# Mutating an antibody Fv against a small bacterial CPxCG-related zinc finger protein

Target sequence: MSDMFEVDREIKNTYLKMSIGKNTCPKCNSIFEVSVFNDDFPNRENELVSCPYCSSLVGYVRTSGTVRSYKIN

Starting Fv: VH: QVQLVQSGAEVKKPGASVKVSCKGSGYISTDDNMHWVRQAPGQRLEWIGEIDLLTRGTKYNQKFKGRVTLTVDISASTAYMELSSLRSEDTAVYYCARASFELNDALDIWGQGTLVTVSS VL: DVVMTQSPLSLPVTPGEPASISCRSSQSHLNSNGNALLNWYLQKPGQSPQLLIYGNSIRASGVPDRFSGSGSGTDFTLKISRVEAEDVGVYYCMQKLRGSSTFGQGTKVEIK

Folding the sequences together gives this model.
């Protein structure tokens, strides 16, 4: 039991590339909004996205800014 | 399979410039970054800088303070590092390394290295 | 600027025994999510560096499971459960921060 739990946590945290705007959570299938702020810098990194409904880290946006996610309803 | 192939060894005099090329073969995404790292004989790895392959944005180790320029020619799949005002302490092997966006910018592919020797 | 401090700097080992390498960052809480992510590289004699561990603990493709990474914040550890002759070389930690990257000093692992 514990070995399977630990292996799952270590092996697969490849996050889904997401768009600015509406995205579908791959874990709970909710649709939520992604916005980016302060993206005036040229160097981009993977900014992690949490689903606002299930709180899971599920995706990323390649940006120089800060990512926020919002419930639609 | 992705490879990075660098230009050959160079011998330079103090005060000169060197431009090292790094050609990618296979698929390299414009979401990846290219890093440059050097290693003087018997010394640790030293980060020089990085370039964003889409935006061309650069970041440099402050130690090099205006002496280094990173560029990329996407159509030729080639990145370049130019180091000017060379000094004897710039003698090192210079590496390019791909930062994979899928691996959170880990340097997963490295070039073979280019020896630059600076001597009078 | 971030300073990455590795210990030990030299690590002679007997084949089959475990090895442990420590890496400490001079800064914490540097990304927008409050996580600092660390990568480990191995440079075998005469070779270019190769990625060993990324994201603190995730093994790169083809890396044997005797290698494991752990840690968070400012303190990170690479462990080799049973050292083999092919594991000799210099191990570097590297932390990527927004705006810069920094390698540790390296830990030379060699068979005694």
């Amino acid at each position: 039991m514990s070995d399977m739990f630990e292996v799952d946590r270590e092996i697969k945290n490849t996050y889904l590339k997401m768009s600015i705007g509406k995205n579908t959570c791959p874990k709970c299938n909710s649709i939520f909004e992604v916005s980016v702020f302060n993206d005036d810098f040229p160097n981009r990194e993977n900014e992690l996205v949490s689903c606002p409904y299930c709180s899971s880290l599920v995706g990323y946006v390649r940006t120089s800014g800060t990512v926020r996610s919002y419930k639609i309803n | 399979q992705v490879q990075l192939v660098q230009s050959g060894a160079e011998v330079k005099k103090p005060g000169a410039s060197v431009k090292v090329s790094c050609k990618g073969s296979g698929y390299i995404s414009t979401d990846d970054n290219m890093h440059w790292v050097r290693q003087a004989p018997g010394q640790r790895l030293e980060w020089i800088g990085e370039i964003d392959l889409l935006t061309r944005g650069t970041k440099y180790n402050q130690k090099f303070k205006g002496r280094v320029t990173l560029t990329v020619d996407i159509s030729a799949s080639t990145a370049y590092m130019e180091l000017s005002s060379l000094r004897s302490e710039d003698t090192a092997v210079y590496y390019c390394a791909r930062a994979s966006f899928e691996l959170n910018d880990a340097l997963d592919i490295w070039g073979q290295g280019t020896l630059v020797t600076v001597s009078s | 600027d971030v300073v990455m401090t590795q210990s030990p700097l030299s690590l002679p080992v007997t084949p089959g025994e475990p090895a442990s390498i420590s890496c400490r960052s001079s800064q914490s809480h540097l990304n927008s999510n409050g996580n600092a992510l660390l990568n480990w590289y191995l440079q075998k004699p005469g070779q270019s560096p190769q990625l060993l561990i990324y994201g603190n603990s995730i093994r790169a493709s083809g890396v044997p499971d005797r290698f494991s990474g752990s840690g968070s914040g400012t303190d990170f550890t690479l462990k080799i459960s049973r050292v083999e002759a092919e594991d000799v070389g210099v191990y570097y930690c590297m932390q990527k921060l927004r705006g810069s990257s920094t390698f540790g000093q390296g830990t030379k692992v060699e068979i005694k």

The site centres on the target's Pro42–Arg44 loop and strand residues Glu45, Asn46, Glu47, Tyr60 and Arg62. Heavy-chain aspartates initially pair with Lys17, Arg44 and Arg62, while the light chain meets the two glutamates.

Antibody residues carry H: (heavy) or L: (light), target residues have no prefix, and numbering is sequential along each chain. All structures and binding effects here are computed, with nothing measured at the bench. Each mutant is built on and compared with the baseline, the best design so far.

## H:E50Y

H:E50Y is predicted to improve binding and becomes the baseline. In CDR-H2, H:Glu50 only grazes Asn43, whereas tyrosine lies against both Asn43 and Glu45 and hydrogen-bonds to each. A neutral hydrogen-bond donor probably suits the surroundings of Glu45 better than another acid does. The gain comes even though the pose shifts and L:Arg98 loses its salt bridges to Glu45 and Glu47.

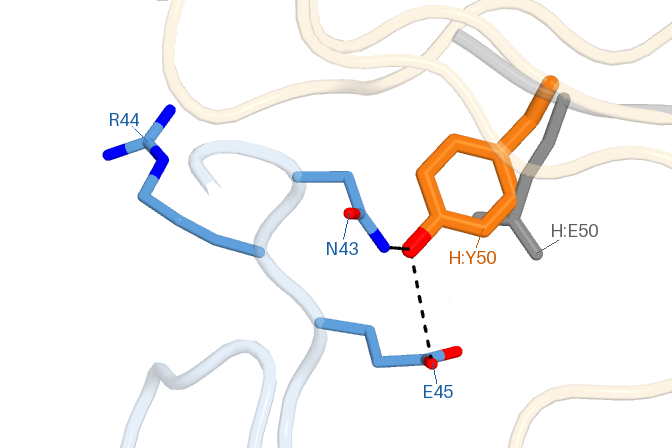
H:E50Y near Asn43, Arg44 and Glu45, with the old binder overlaid on the new pose (old side chain gray, new orange, target residues blue). Here and below, any dashes link polar atoms that lie close in one sampled model; the text goes by what most predictions agree on, which may be fewer bonds.

## H:T58D, H:N104D and L:G99A

This combination is predicted to be very harmful and is dropped. In the baseline, H:Asn104 of CDR-H3 hydrogen-bonds to Asn13 and Asn46 and rests on Tyr15, while H:Thr58 and L:Gly99 skim Asn43 and Glu45, respectively. The mutant cannot be placed reliably on the target, so its contacts cannot show which mutation is responsible.

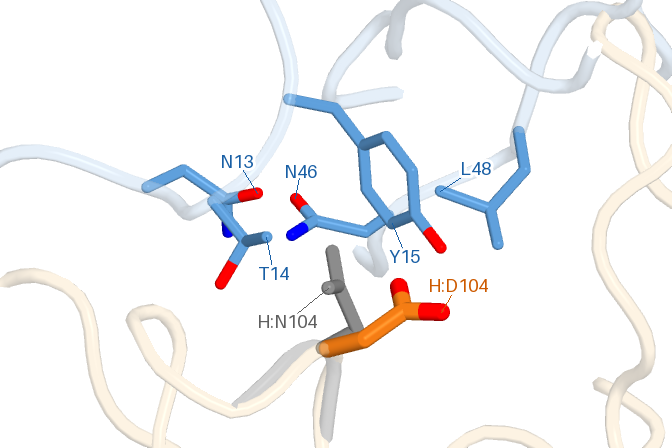
H:N104D overlaid on the baseline pose, near Asn13, Tyr15, Asn46 and Leu48.

## H:F101P

Proline at this CDR-H3 position is predicted to be helpful, and it is kept. It gives up the phenylalanine's contacts with Asn13 and its packing against Asn46, but retains the backbone hydrogen bond to Asn46 and still sits against Tyr60 and Arg62. In the shifted pose, H:Asp31 pairs with Lys17 and H:Asn33 bonds to Arg62. A large aromatic ring seems unnecessary here, and proline may hold the loop in a useful shape.

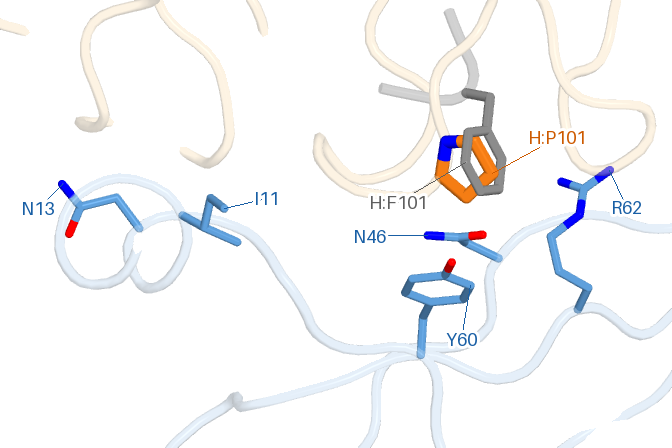
H:F101P beside Asn13, Asn46, Tyr60 and Arg62.

## H:P101F and H:E102D

Restoring phenylalanine while shortening its neighbour is predicted to impair binding, so the baseline stands. H:Glu102 leans on Thr14 and shares a backbone hydrogen bond with Tyr15; aspartate merely brushes Asn13. Phenylalanine regains packing against Asn46, but the H:Asp31–Lys17 and H:Asn33–Arg62 links disappear. This fits the preference for proline, although the aspartate's own effect is not isolated.

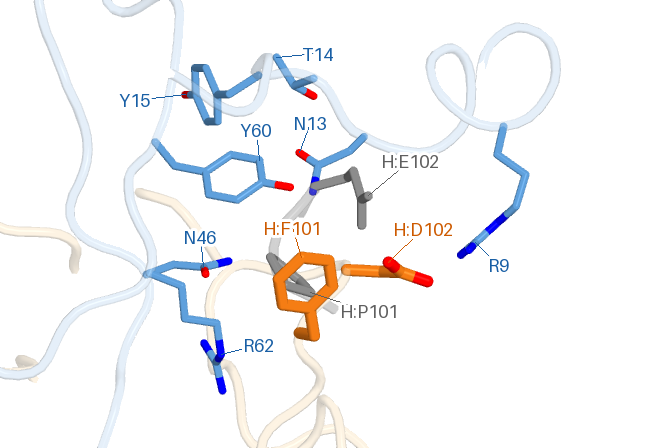
H:P101F and H:E102D with Asn13, Thr14, Tyr15, Asn46, Tyr60 and Arg62.

## H:N104F

H:N104F is predicted to impair binding severely and is discarded. Like the asparagine, the ring contacts Tyr15 and Leu48, and it also reaches Tyr60. However, H:Pro101 loses Tyr60, H:Glu102 loses Thr14, and the H:Asp31–Lys17 salt bridge breaks. The bulky ring appears to gain its contact at its neighbours' expense.

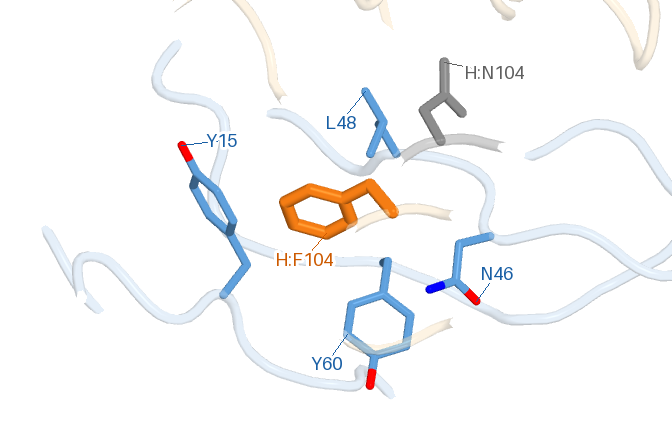
H:N104F among Tyr15, Asn46, Leu48 and Tyr60.

## H:N33D and H:T55E

Together, these acids are predicted to be very harmful, and neither is kept. In CDR-H1, H:Asn33 hydrogen-bonds to Arg62 and the Arg44 backbone; aspartate forms a salt bridge with Arg62 but lets go of the backbone. In CDR-H2, H:Glu55 stays against Arg44 without the threonine's bond to the Pro42 backbone. The pose moves, and H:Asp52 also releases the Arg44 backbone. Added charge apparently cannot replace hydrogen bonds to this loop's main chain.

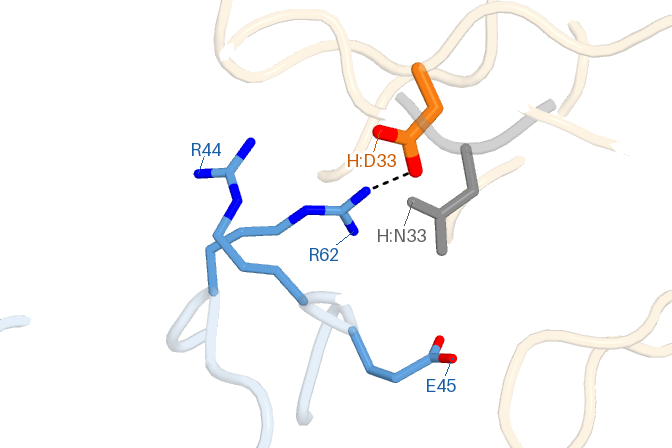
H:N33D near Arg44, Glu45 and Arg62.

## H:N104S

Serine is predicted to impair binding, so asparagine stays. The shorter side chain keeps Tyr15 but no longer reaches Leu48, and L:Lys96 loses a hydrogen bond to the Asn46 backbone. Since phenylalanine also fares poorly, this position seems to favor an intermediate size.

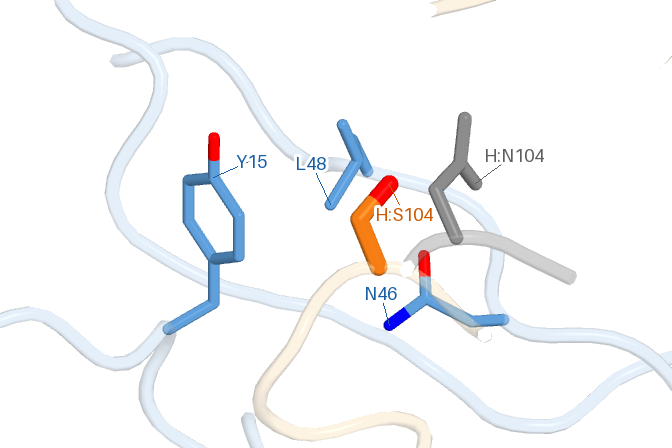
H:N104S beside Tyr15, Asn46 and Leu48.

## L:N35K

This CDR-L1 mutation is predicted to be highly harmful and is set aside. L:Asn35 makes only glancing contact with Leu57, and no dependable pose emerges with lysine. A long, charged side chain may fit badly beside that hydrophobic residue, but the contacts do not explain so large a loss.

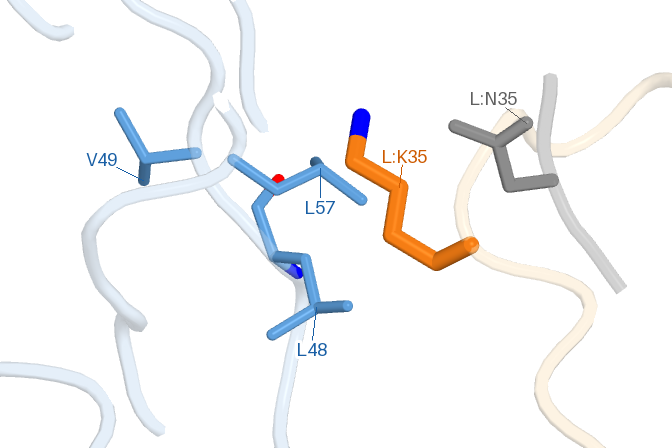
L:N35K overlaid on the baseline pose, near Leu48, Val49 and Leu57.

## H:L54E and H:L103I

The pair is predicted to improve binding, and both mutations enter the baseline. H:Leu54 in CDR-H2 simply rests against Arg44, whereas glutamate forms a salt bridge with it. H:Ile103, like the leucine before it, only skirts Thr14 and Tyr15. The new charge pair is a plausible cause, though neither mutation is tested alone. Elsewhere, H:Pro101 gains packing against Asn46, while the H:Asp31–Arg44 and H:Asp105–Arg62 salt bridges are lost.

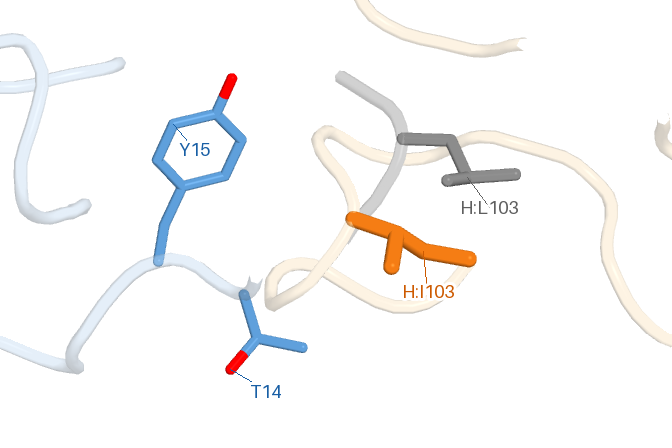
H:L103I next to Thr14 and Tyr15.

## H:D52T, L:N33W and L:S61R

These mutations are predicted to be harmless but bring no clear gain, leaving the baseline unchanged. H:Thr52 keeps the aspartate's bond to the Arg44 backbone while losing its salt bridges to Arg44 and Arg62. L:Trp33 lies against Ser50, replacing the asparagine's contacts with Leu57 and the Leu48 backbone. L:Ser61 grazes Glu10, and arginine there finds no lasting partner. H:Asp105 regains Arg62 as the pose shifts, which may offset some losses.

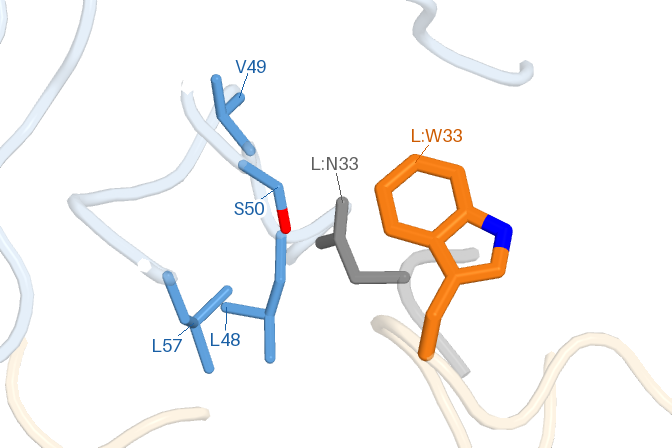
L:N33W with Leu48, Val49, Ser50 and Leu57.

## H:Y50E, H:G57N and H:D105G

This set is predicted to impair binding greatly and is not carried forward. H:Glu50 loses the tyrosine's hold on Asn43 and Glu45. H:Gly105 removes an acid close to Glu45, but also the aspartate's contacts with Asn46. H:Asn57 bonds to the Pro42 backbone, which glycine hardly reaches, yet H:Asn33, H:Asp52 and H:Thr55 all lose their bonds to that loop's backbone. Removing the tyrosine probably contributes, given its earlier benefit alone.

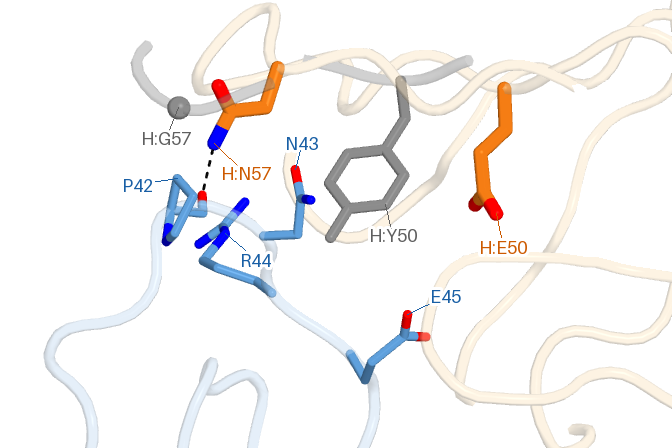
H:Y50E and H:G57N along Pro42, Asn43, Arg44 and Glu45.

## H:T30Y, H:D32W and H:N33G

Rewriting CDR-H1 this way is predicted to be very harmful, and the baseline holds. Beforehand, H:Thr30 lightly touches Arg44 and Arg62, H:Asp32 bonds to Arg62 through its backbone, and H:Asn33 links Arg62 with the Arg44 backbone. The mutant yields no trustworthy pose. Added bulk and the missing amide are both possible causes.

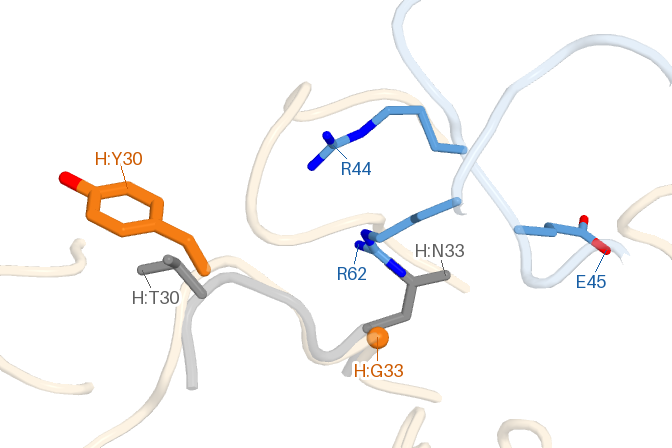
H:N33G and H:T30Y overlaid on the baseline pose, near Arg44, Glu45 and Arg62.

## H:S100D

Aspartate here is predicted to be harmful, so serine is retained. Neither residue makes steady contact with the target, suggesting an indirect effect on CDR-H3. Its neighbours H:Pro101 and H:Glu102 lose their packing against Asn46 and Thr14, respectively, and Arg62 switches salt-bridge partners from H:Asp52 to H:Asp105.

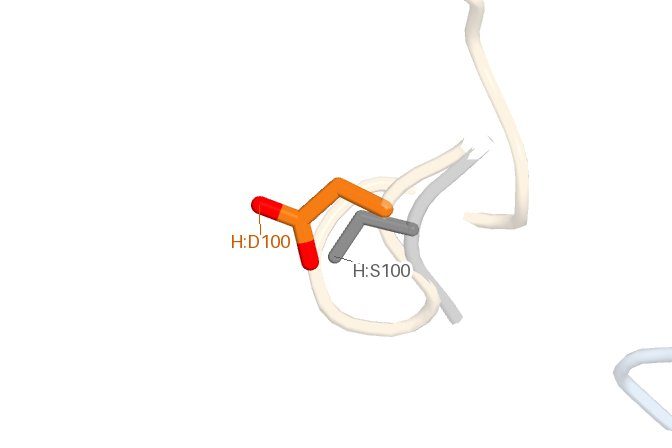
H:S100D, with no target residue near enough to draw.

## L:R59E

This charge reversal in CDR-L2 is predicted to be neutral and is not adopted. Neither arginine nor glutamate holds a stable contact with the target, consistent with a position outside the interface.

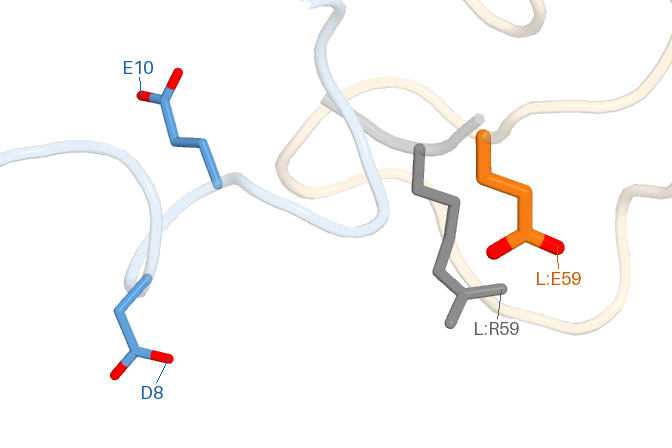
L:R59E with Asp8 and Glu10.

## L:L37Y, L:Y54Q and L:R59E

Combined, these mutations are predicted to improve binding, and all are kept. In CDR-L1, L:Leu37 touches Leu48, while the larger tyrosine spans Leu48 and Leu57. Framework residue L:Gln54 gives up the tyrosine's hydrogen bond to the Asn13 backbone, and L:Glu59 still has no steady partner. As the pose shifts, H:Asp31 bonds to Tyr60 and H:Tyr50 to the Arg44 backbone, while H:Asn33 and H:Asp52 release Arg62. Because L:R59E alone is neutral, the gain probably involves the other mutations, perhaps through broader coverage of the two leucines.

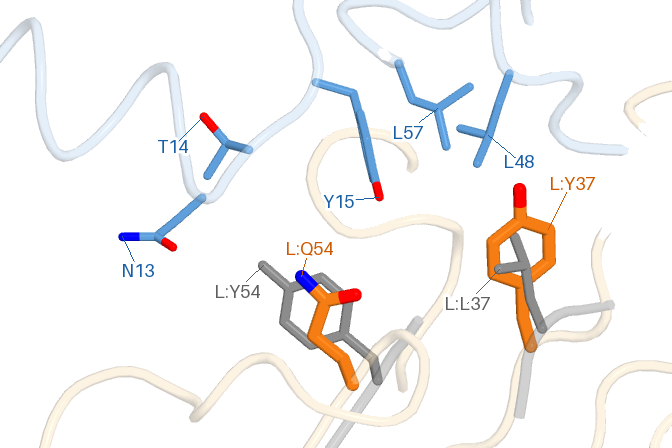
L:L37Y and L:Y54Q with Asn13, Thr14, Tyr15, Leu48 and Leu57.

## The resulting design

The best design overall carries H:E50Y, H:L54E, H:F101P, H:L103I, L:L37Y, L:Y54Q and L:R59E. It is predicted to bind far better than the starting Fv, and its interface is modelled with confidence.

Final Fv: VH: QVQLVQSGAEVKKPGASVKVSCKGSGYISTDDNMHWVRQAPGQRLEWIGYIDLETRGTKYNQKFKGRVTLTVDISASTAYMELSSLRSEDTAVYYCARASPEINDALDIWGQGTLVTVSS VL: DVVMTQSPLSLPVTPGEPASISCRSSQSHLNSNGNAYLNWYLQKPGQSPQLLIQGNSIEASGVPDRFSGSGSGTDFTLKISRVEAEDVGVYYCMQKLRGSSTFGQGTKVEIK

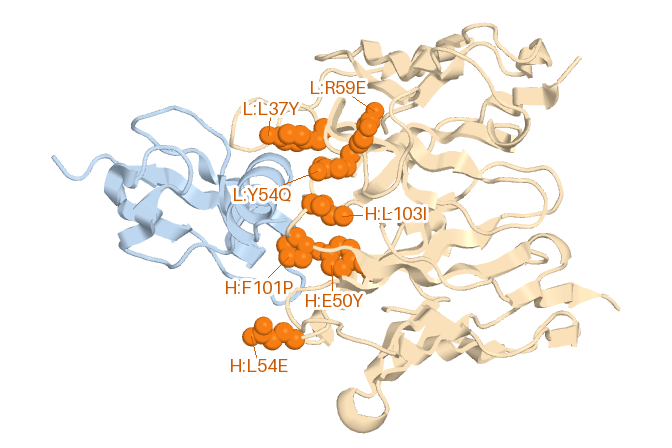
The whole final complex, with the target pale blue, the binder pale orange and the mutated side chains as orange spheres.

## What the target wants

The predictions favor a hydrogen-bonded grip on the backbone of the Pro42–Arg44 loop, supplied by the polar side chains of H:Asn33, H:Tyr50, H:Asp52 and H:Thr55. H:Tyr50 also gives Glu45 a neutral aromatic partner. Acids suit H:Asp31, facing Lys17, and H:Asp52 and H:Glu54, facing Arg44, although one mutant loses the latter salt bridges without net harm.

In CDR-H3, the predictions favor compact H:Pro101 against Tyr60 and Arg62, the H:Glu102 backbone paired with Tyr15, and mid-sized, polar H:Asn104 against Tyr15 and Leu48. Aromatic L:Tyr37 covers Leu48 and Leu57, though among the retained mutations only H:E50Y and H:F101P show a benefit alone.

The clearest things to avoid are a bulky or smaller replacement for H:Asn104, lysine for L:Asn35, and aspartate for H:Ser100. Combinations that break the hydrogen bonds to the target loop's backbone are also predicted to impair binding, even when they add a salt bridge.